Nanobody substitutions against a Limosilactobacillus STAS-like domain

The starting design is a 115-residue nanobody (VHH) with no reliably predicted position on its target, a STAS-like domain-containing protein from Limosilactobacillus. All structures and binding effects described here are computed, and none is measured. Residues are numbered sequentially along each chain, without an antibody numbering scheme.

Target sequence: MKKIIVKDLIKSDSATSPEKAEPLYNALVESVNNEEKVSVDFSNLVTITTAFFNSSIGKLYSTYSADTLNKFIKLDGKTLTTLQFDKLKLVMQNAKSKLSENDIQEEID

Starting nanobody: QVQLQESGGGLVQPGGSLRLSCAASGSSLSDYDMGWYRQPPGKQREWVATILTFGAENYADSVKGRFAISRDNAKNTVYLQMNDLKPEDTAVYYCNAGFGNVESWGQGTQVTVSS

In silico complex, binder last:
Amino acid sequence: MKKIIVKDLIKSDSATSPEKAEPLYNALVESVNNEEKVSVDFSNLVTITTAFFNSSIGKLYSTYSADTLNKFIKLDGKTLTTLQFDKLKLVMQNAKSKLSENDIQEEID
Amino acid sequence: QVQLQESGGGLVQPGGSLRLSCAASGSSLSDYDMGWYRQPPGKQREWVATILTFGAENYADSVKGRFAISRDNAKNTVYLQMNDLKPEDTAVYYCNAGFGNVESWGQGTQVTVSS
Repeated sequence: MKKIIVKDLIKSDSATSPEKAEPLYNALVESVNNEEKVSVDFSNLVTITTAFFNSSIGKLYSTYSADTLNKFIKLDGKTLTTLQFDKLKLVMQNAKSKLSENDIQEEID
Repeated sequence: QVQLQESGGGLVQPGGSLRLSCAASGSSLSDYDMGWYRQPPGKQREWVATILTFGAENYADSVKGRFAISRDNAKNTVYLQMNDLKPEDTAVYYCNAGFGNVESWGQGTQVTVSS
């Protein structure tokens, strides 16, 4: 299973913006399209925002079914703090419920 | 919309193991965030573990290293493996399924850890 280390991929310990999320989003799209299983490691990030999660993880729901994403992507939740994990959970819930992205983006890390 | 049924509870000695199952019907679990909660006697319900879509999992501090949550989407079932059980783990355990703003709960299964 291929492993993506987010800090290394974005070359920063601050996962704070949609622009910084783009390399992660693109890598995940590539893995899913190639039918390659991938694990995502969030270790050693000082800050992760809901904007980052939404633009890297939440955005995948606009293109792929949950079944497809579950087949190929594993997010290593143990590498997230409880607060970061709760942010991820909120983003995934909102992507499914069609809540406004503005409501998510008002949350500042 | 989704209906959940827990099983696998029972009486176990300290240090023992149990595996709880949460079988779903009425809908596929693949889109759901799944969790386990517990209510000890005379206390409020407390969170135990969550597994999101994509397999991201996290645990309450009191159970880290002893409990493991997993899901099998082909069987439409979520599991909670409980190892090194302690008397303070005695509770009714509830399965929870979340999809957006909607939550579904099981009826609960009793786990009793006693000599």

The first variant changes the binder's Thr50 to Trp in CDR2, where the threonine has no dependable contacts. The substitution is predicted to be affinity-neutral. The indole rests against the target's Phe85 and Lys89, but these contacts bring no clear advantage, and Thr50 stays.

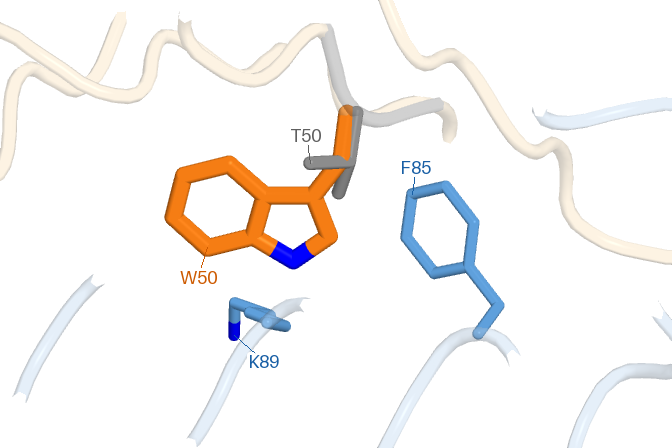
Thr50 to Trp beside target Phe85 and Lys89, with the old side chain gray, the new one orange and target residues blue. Throughout, dashed lines are the polar contacts of just the one model drawn; the text counts only contacts that most of the models share.

Also in CDR2 of the unplaced starting design, Phe54 goes to Lys. The model suggests that this binder may well hold the target less avidly. It still has no settled pose, so contacts cannot explain the result, though trading a hydrophobic ring for a charge may remove a useful sticky surface. Phe54 stays.

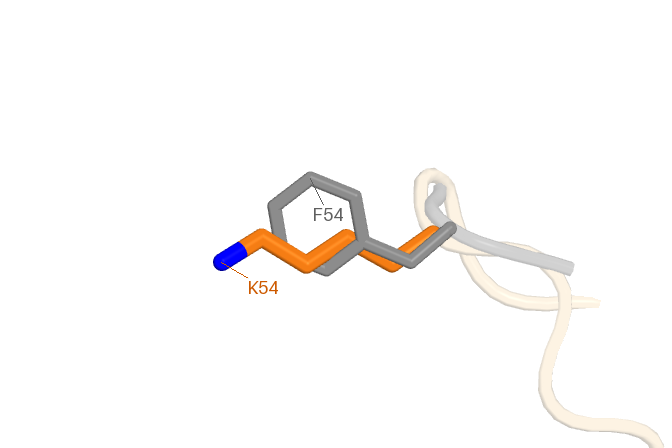
Phe54 to Lys, with the old binder laid onto the new pose and no target residue near enough to draw.

Next, Ala56 goes to Trp in the same loop, again with no established contacts to start from. Predicted binding strength seems lower than for the starting design. The pose remains uncertain, leaving it only a guess that the indole is too bulky here. Ala56 stays.

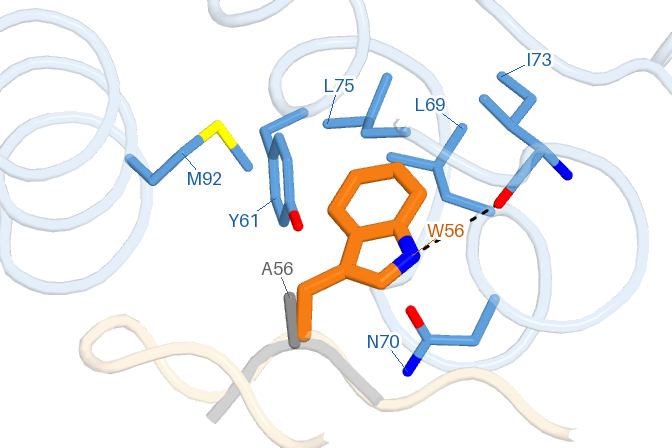
Ala56 to Trp near target Tyr61, Leu69, Ile73, Leu75 and Met92, with the old binder laid onto the new pose.

One variant pairs Asp33 to Asn in CDR1 with Gly98 to Leu in CDR3, neither original residue having a known partner. Together they are predicted to enhance affinity. The nanobody now takes a defined position, with Asn33 hydrogen bonding to the backbone of target Lys89 and Leu98 lying against Gln93, both on one helix. An amide can donate a hydrogen bond where a carboxylate cannot, and leucine adds nonpolar surface, but their shares cannot be separated. Both are carried forward as the best design so far.

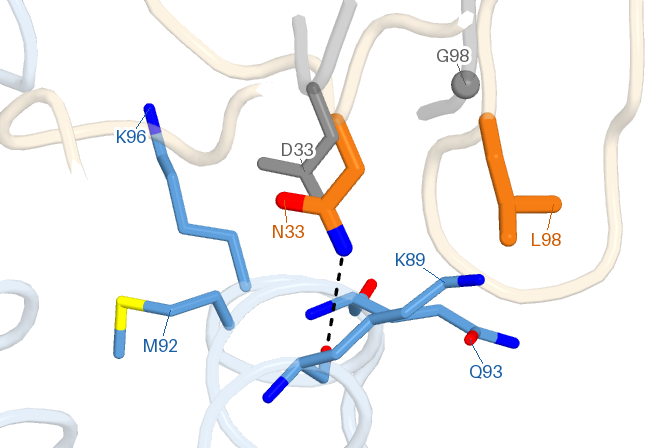
Asp33 to Asn and Gly98 to Leu, with target Lys89, Met92, Gln93 and Lys96.

In this pose, the binder's CDR2 residue Leu52 lies against Phe85, Leu88 and Lys89 of that helix. With Leu52 to Arg, modelled binding is far less avid, and the pose becomes unreliable. A long, positive side chain probably fits poorly on a mostly nonpolar patch beside a lysine. Leu52 is kept.

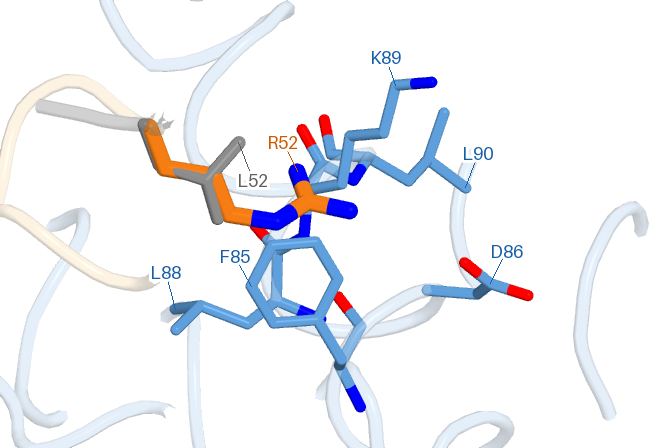
Leu52 to Arg, laid onto the earlier pose, near target Phe85, Leu88 and Lys89.

The following substitution is Phe54 to Met. The binder's ring sits in a pocket of target Ile57, Tyr61, Leu69, Asn70, Ile73, Leu75 and Met92, while its backbone hydrogen bonds to Asn70 and to the backbone of Leu75. Predicted binding strength is higher than for the best design so far. Methionine keeps those bonds and all the packing except that on Asn70, and the binder's Glu57 gains a salt bridge to target Lys78. A flexible hydrophobic chain may fit this pocket between helices and strand more comfortably than a rigid ring. Met54 is adopted.

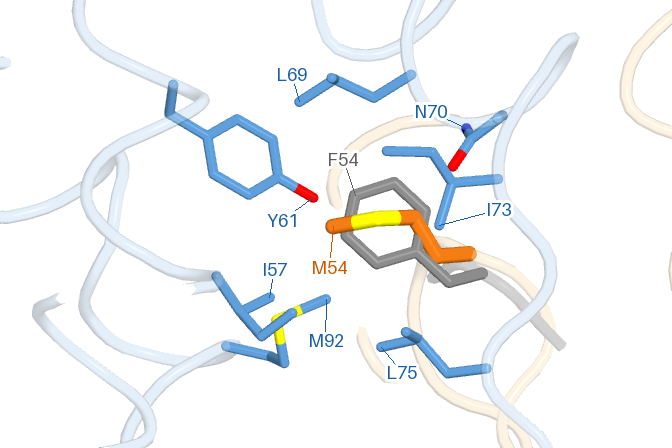
Phe54 to Met among target Ile57, Tyr61, Leu69, Asn70, Ile73, Leu75 and Met92.

Ser30 to Thr in CDR1 comes together with Leu52 to Glu. The serine hydrogen bonds to target Asp67 and, through its backbone, to Asn70, while the leucine covers Phe85, Leu88, Lys89 and now Met92. The pair is predicted to reduce affinity sharply, and no trustworthy pose remains. Burying a charge at position 52 is a plausible cause, given the arginine result, but Thr30 may contribute. Neither is retained.

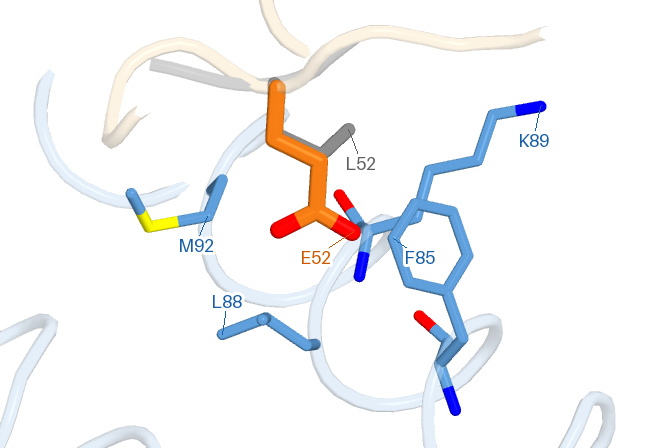
Leu52 to Glu, from the variant that also has Ser30 to Thr, laid onto the earlier pose near target Phe85, Leu88, Lys89 and Met92.

The binder's Asn58, in CDR2, touches target Phe85. With Asn58 to Ser, the model suggests the nanobody may well bind more avidly. Serine keeps that contact, and the neighbouring Glu57 switches its salt bridge from target Lys78 to Lys74. The smaller side chain may let the loop settle better, although the contacts give no clear explanation. Ser58 joins the best design so far.

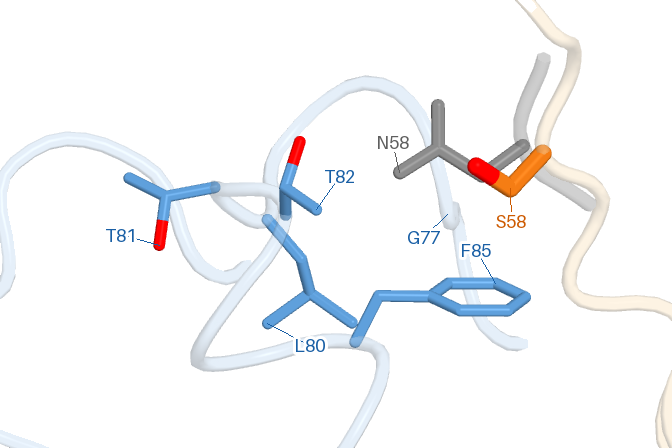
Asn58 to Ser near target Gly77, Leu80, Thr81, Thr82 and Phe85.

Thr53 to Val replaces a CDR2 hydroxyl that hydrogen bonds to target Tyr61. Computed binding strength seems about level with the best design so far. Valine only grazes Tyr61, Asn70, Leu75 and Met92, while the binder's Ala56 gains a main-chain hydrogen bond with Leu75. The bond to Tyr61 thus appears dispensable or readily offset. Thr53 remains for now.

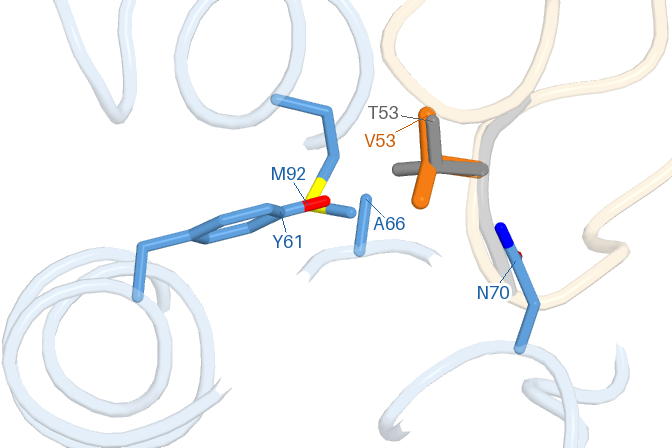
Thr53 to Val with target Tyr61, Ala66, Asn70 and Met92.

Leu52 to Trp alters the binder residue resting on target Phe85, Leu88 and Lys89. It is predicted to be strongly affinity-reducing, and the nanobody can no longer be placed reliably. Tryptophan is hydrophobic and uncharged, which suggests that size and shape also matter here. Leu52 stays.

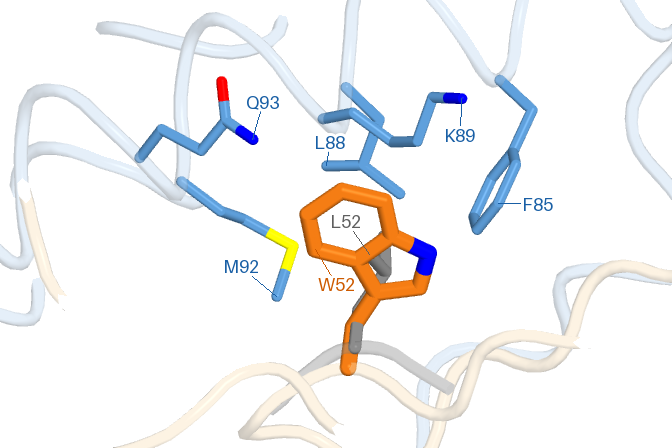
Leu52 to Trp beside target Phe85, Leu88, Lys89, Met92 and Gln93.

In CDR3, the binder's Phe99 leans on target Lys96. With Phe99 to Lys, more avid binding is expected. The new lysine leaves Lys96 and merely brushes Gln93, so no new contact accounts for the gain. A flexible, polar side chain may simply suit this edge of the interface better than a ring. Lys99 is carried forward.

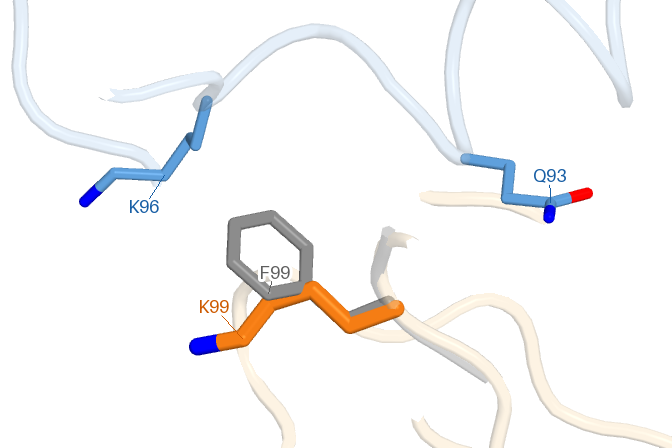
Phe99 to Lys with target Gln93 and Lys96.

Leu52 to Gly removes the binder side chain that meets target Phe85, Leu88 and Lys89. Predicted binding strength falls far below that of the best design so far, and the pose is again uncertain. Glycine leaves the patch uncovered and may loosen the loop. With charged, larger and smaller replacements all faring badly, the site seems to need a medium-sized hydrophobic side chain, and Leu52 is retained.

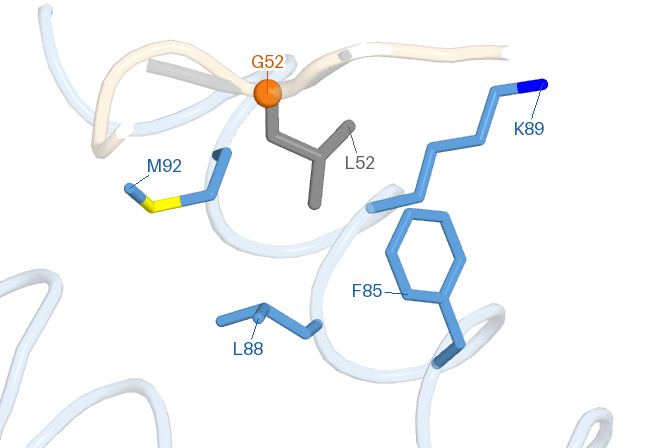
Leu52 to Gly, laid onto the earlier pose, near target Phe85, Leu88, Lys89 and Met92.

Another variant combines Asp31 to Gln in CDR1 with Thr53 to Ile. The aspartate contacts target Ala66 and Lys96 and forms a salt bridge with the latter, while the threonine bonds to Tyr61. The combination is predicted to reduce affinity. Gln31 makes only glancing contact with Ala66 and Asp103, and Ile53 presses against Tyr61 without a hydrogen bond. Either the lost charge or the added bulk could be responsible, and both substitutions are dropped.

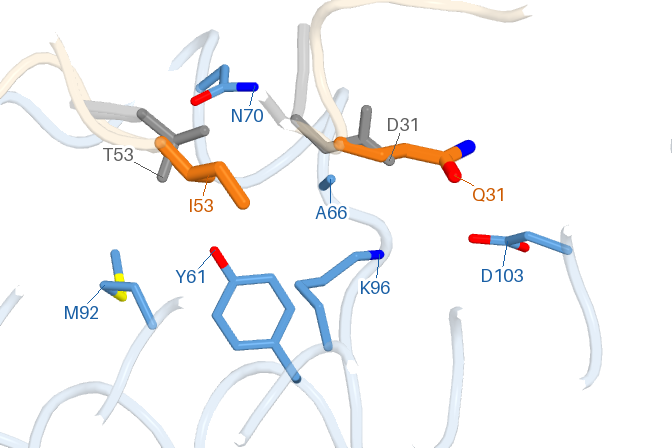
Asp31 to Gln and Thr53 to Ile, with target Tyr61, Ala66, Met92, Lys96 and Asp103.

The binder's Lys99 only skims target Gln93. With Lys99 to Tyr, the model suggests binding may well be less avid. Tyrosine lies against Lys96, as phenylalanine did. Both rings make this contact and both trail lysine, so an aromatic group here seems to cost more than its packing returns. Lys99 stays.

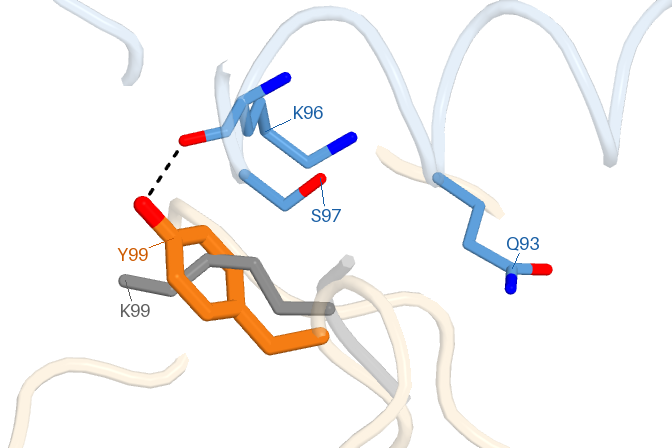
Lys99 to Tyr near target Gln93, Lys96 and Ser97.

Ser30 to Asn changes the CDR1 residue bonded to target Asp67 and Asn70. Predicted binding strength is about level with the best design so far. Asparagine preserves both hydrogen bonds and adds contact with Ala66, suggesting that either small polar donor serves. Ser30 is kept.

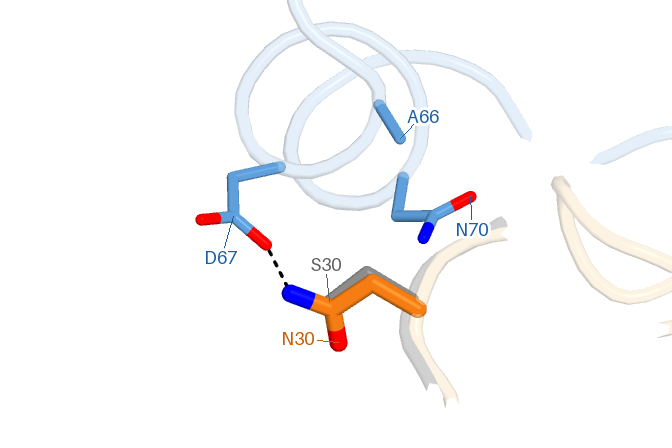
Ser30 to Asn with target Ala66, Asp67 and Asn70.

Thr53 to Pro returns to the binder residue that hydrogen bonds to target Tyr61. The substitution is predicted to enhance affinity. That bond goes, but proline packs against Met92, and the adjacent Leu52 regains its own contact with Met92. Since the similarly nonpolar valine made little difference, the benefit may come from proline's ring holding CDR2 in a suitable shape. Pro53 enters the best design so far.

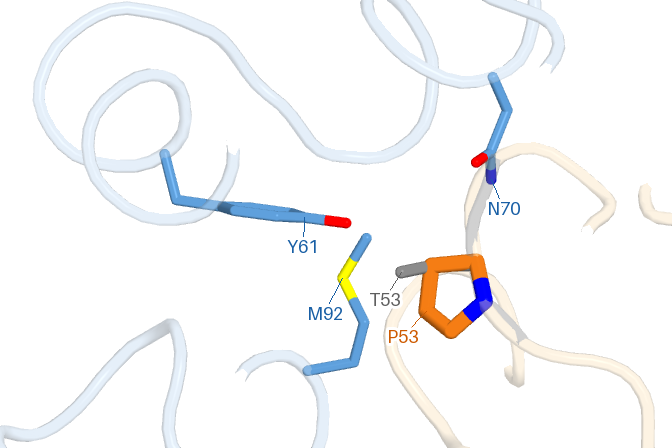
Thr53 to Pro with target Tyr61, Asn70 and Met92.

In CDR3, the backbone of Gly100 hydrogen bonds to both the main chain and the side chain of target Gln93. With Gly100 to Phe, the binder is expected to bind much as before. Those bonds persist, the ring lies along Asn94, Ala95 and Lys96, and the binder's Lys99 bonds to the backbone of Met92 and Ala95. The contacts do not explain why these additions yield no clear gain. Gly100 stays.

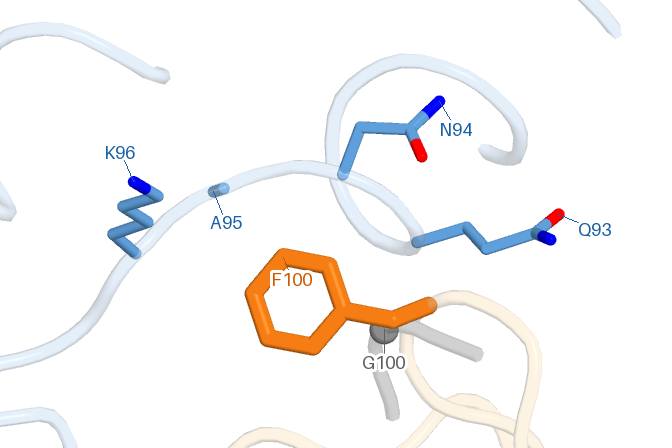
Gly100 to Phe beside target Gln93, Asn94, Ala95 and Lys96.

Asp31 to Glu lengthens a binder side chain that now touches only target Ala66. Computed binding strength seems level with the best design so far. Glutamate keeps that contact and reaches Lys96 to form a salt bridge, which may be worth little if it is exposed to water. Asp31 is retained.

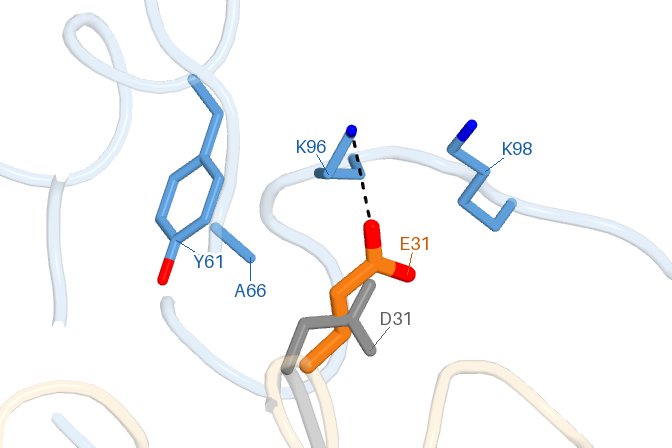
Asp31 to Glu with target Tyr61, Ala66, Lys96 and Lys98.

Asn33 to Gln extends the binder amide that bonds to the backbone of target Lys89. It is predicted to be affinity-reducing. Glutamine rests on Lys89 and bonds to Gln93 instead, while the binder's Leu98 and Gly100 lose their hold on Gln93 and its Glu57 comes close to the like-charged Asp76 of the target. The longer side chain appears to displace CDR3 from its partner. Asn33 stays.

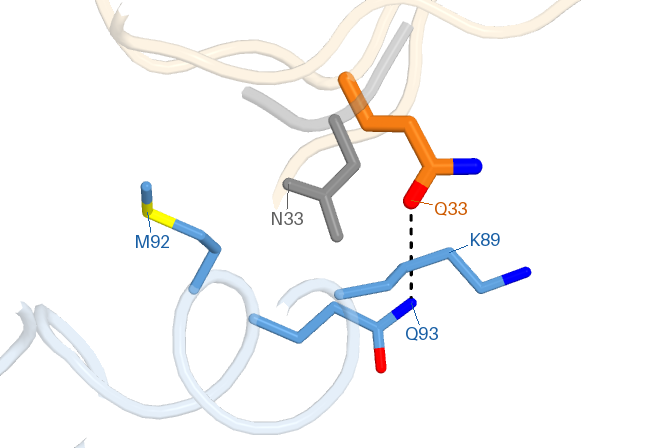
Asn33 to Gln with target Lys89, Met92 and Gln93.

The best design overall carries Asp33 to Asn, Thr53 to Pro, Phe54 to Met, Asn58 to Ser, Gly98 to Leu and Phe99 to Lys. It is predicted to bind far better than the starting design, and its interface is modelled with confidence.

Final nanobody: QVQLQESGGGLVQPGGSLRLSCAASGSSLSDYNMGWYRQPPGKQREWVATILPMGAESYADSVKGRFAISRDNAKNTVYLQMNDLKPEDTAVYYCNALKGNVESWGQGTQVTVSS

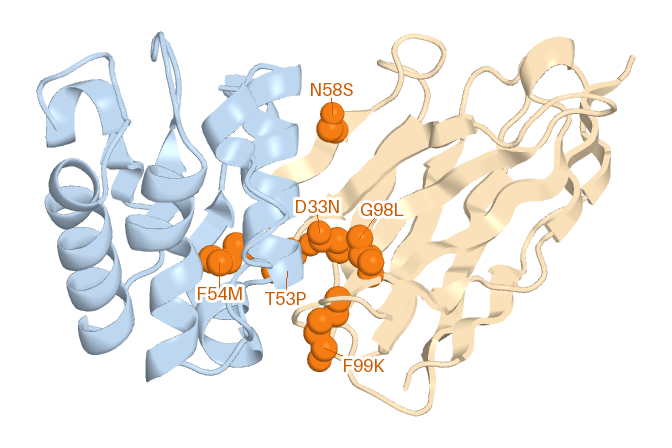
The final complex, with the target pale blue, the binder pale orange and side chains that differ from the start as orange spheres.

The predictions favor a binder whose CDR2 supplies a closely fitted hydrophobic core. Leucine at 52 covers the target's Phe85, Leu88, Lys89 and Met92, proline at 53 adds to the contact with Met92, and flexible methionine at 54 fills the pocket of Ile57, Tyr61, Leu69, Ile73, Leu75 and Met92. The loop's backbone bonds to target Asn70, Lys74 and Leu75, while the binder's small Ala56 meets Leu75 and its Thr50 and Ser58 rest on Phe85.

Around that core, the predictions favor a small polar donor at binder position 30 for target Asp67, an asparagine at 33 for the Lys89 backbone, and Leu98 and the backbone of position 100 against Gln93. Either acidic residue serves at 31, and lysine is preferred at 99. They disfavor charge, great bulk or a missing side chain at 52, a longer amide at 33 and aromatic rings at 99, and, less certainly for want of a pose, lysine at 54 and tryptophan at 56.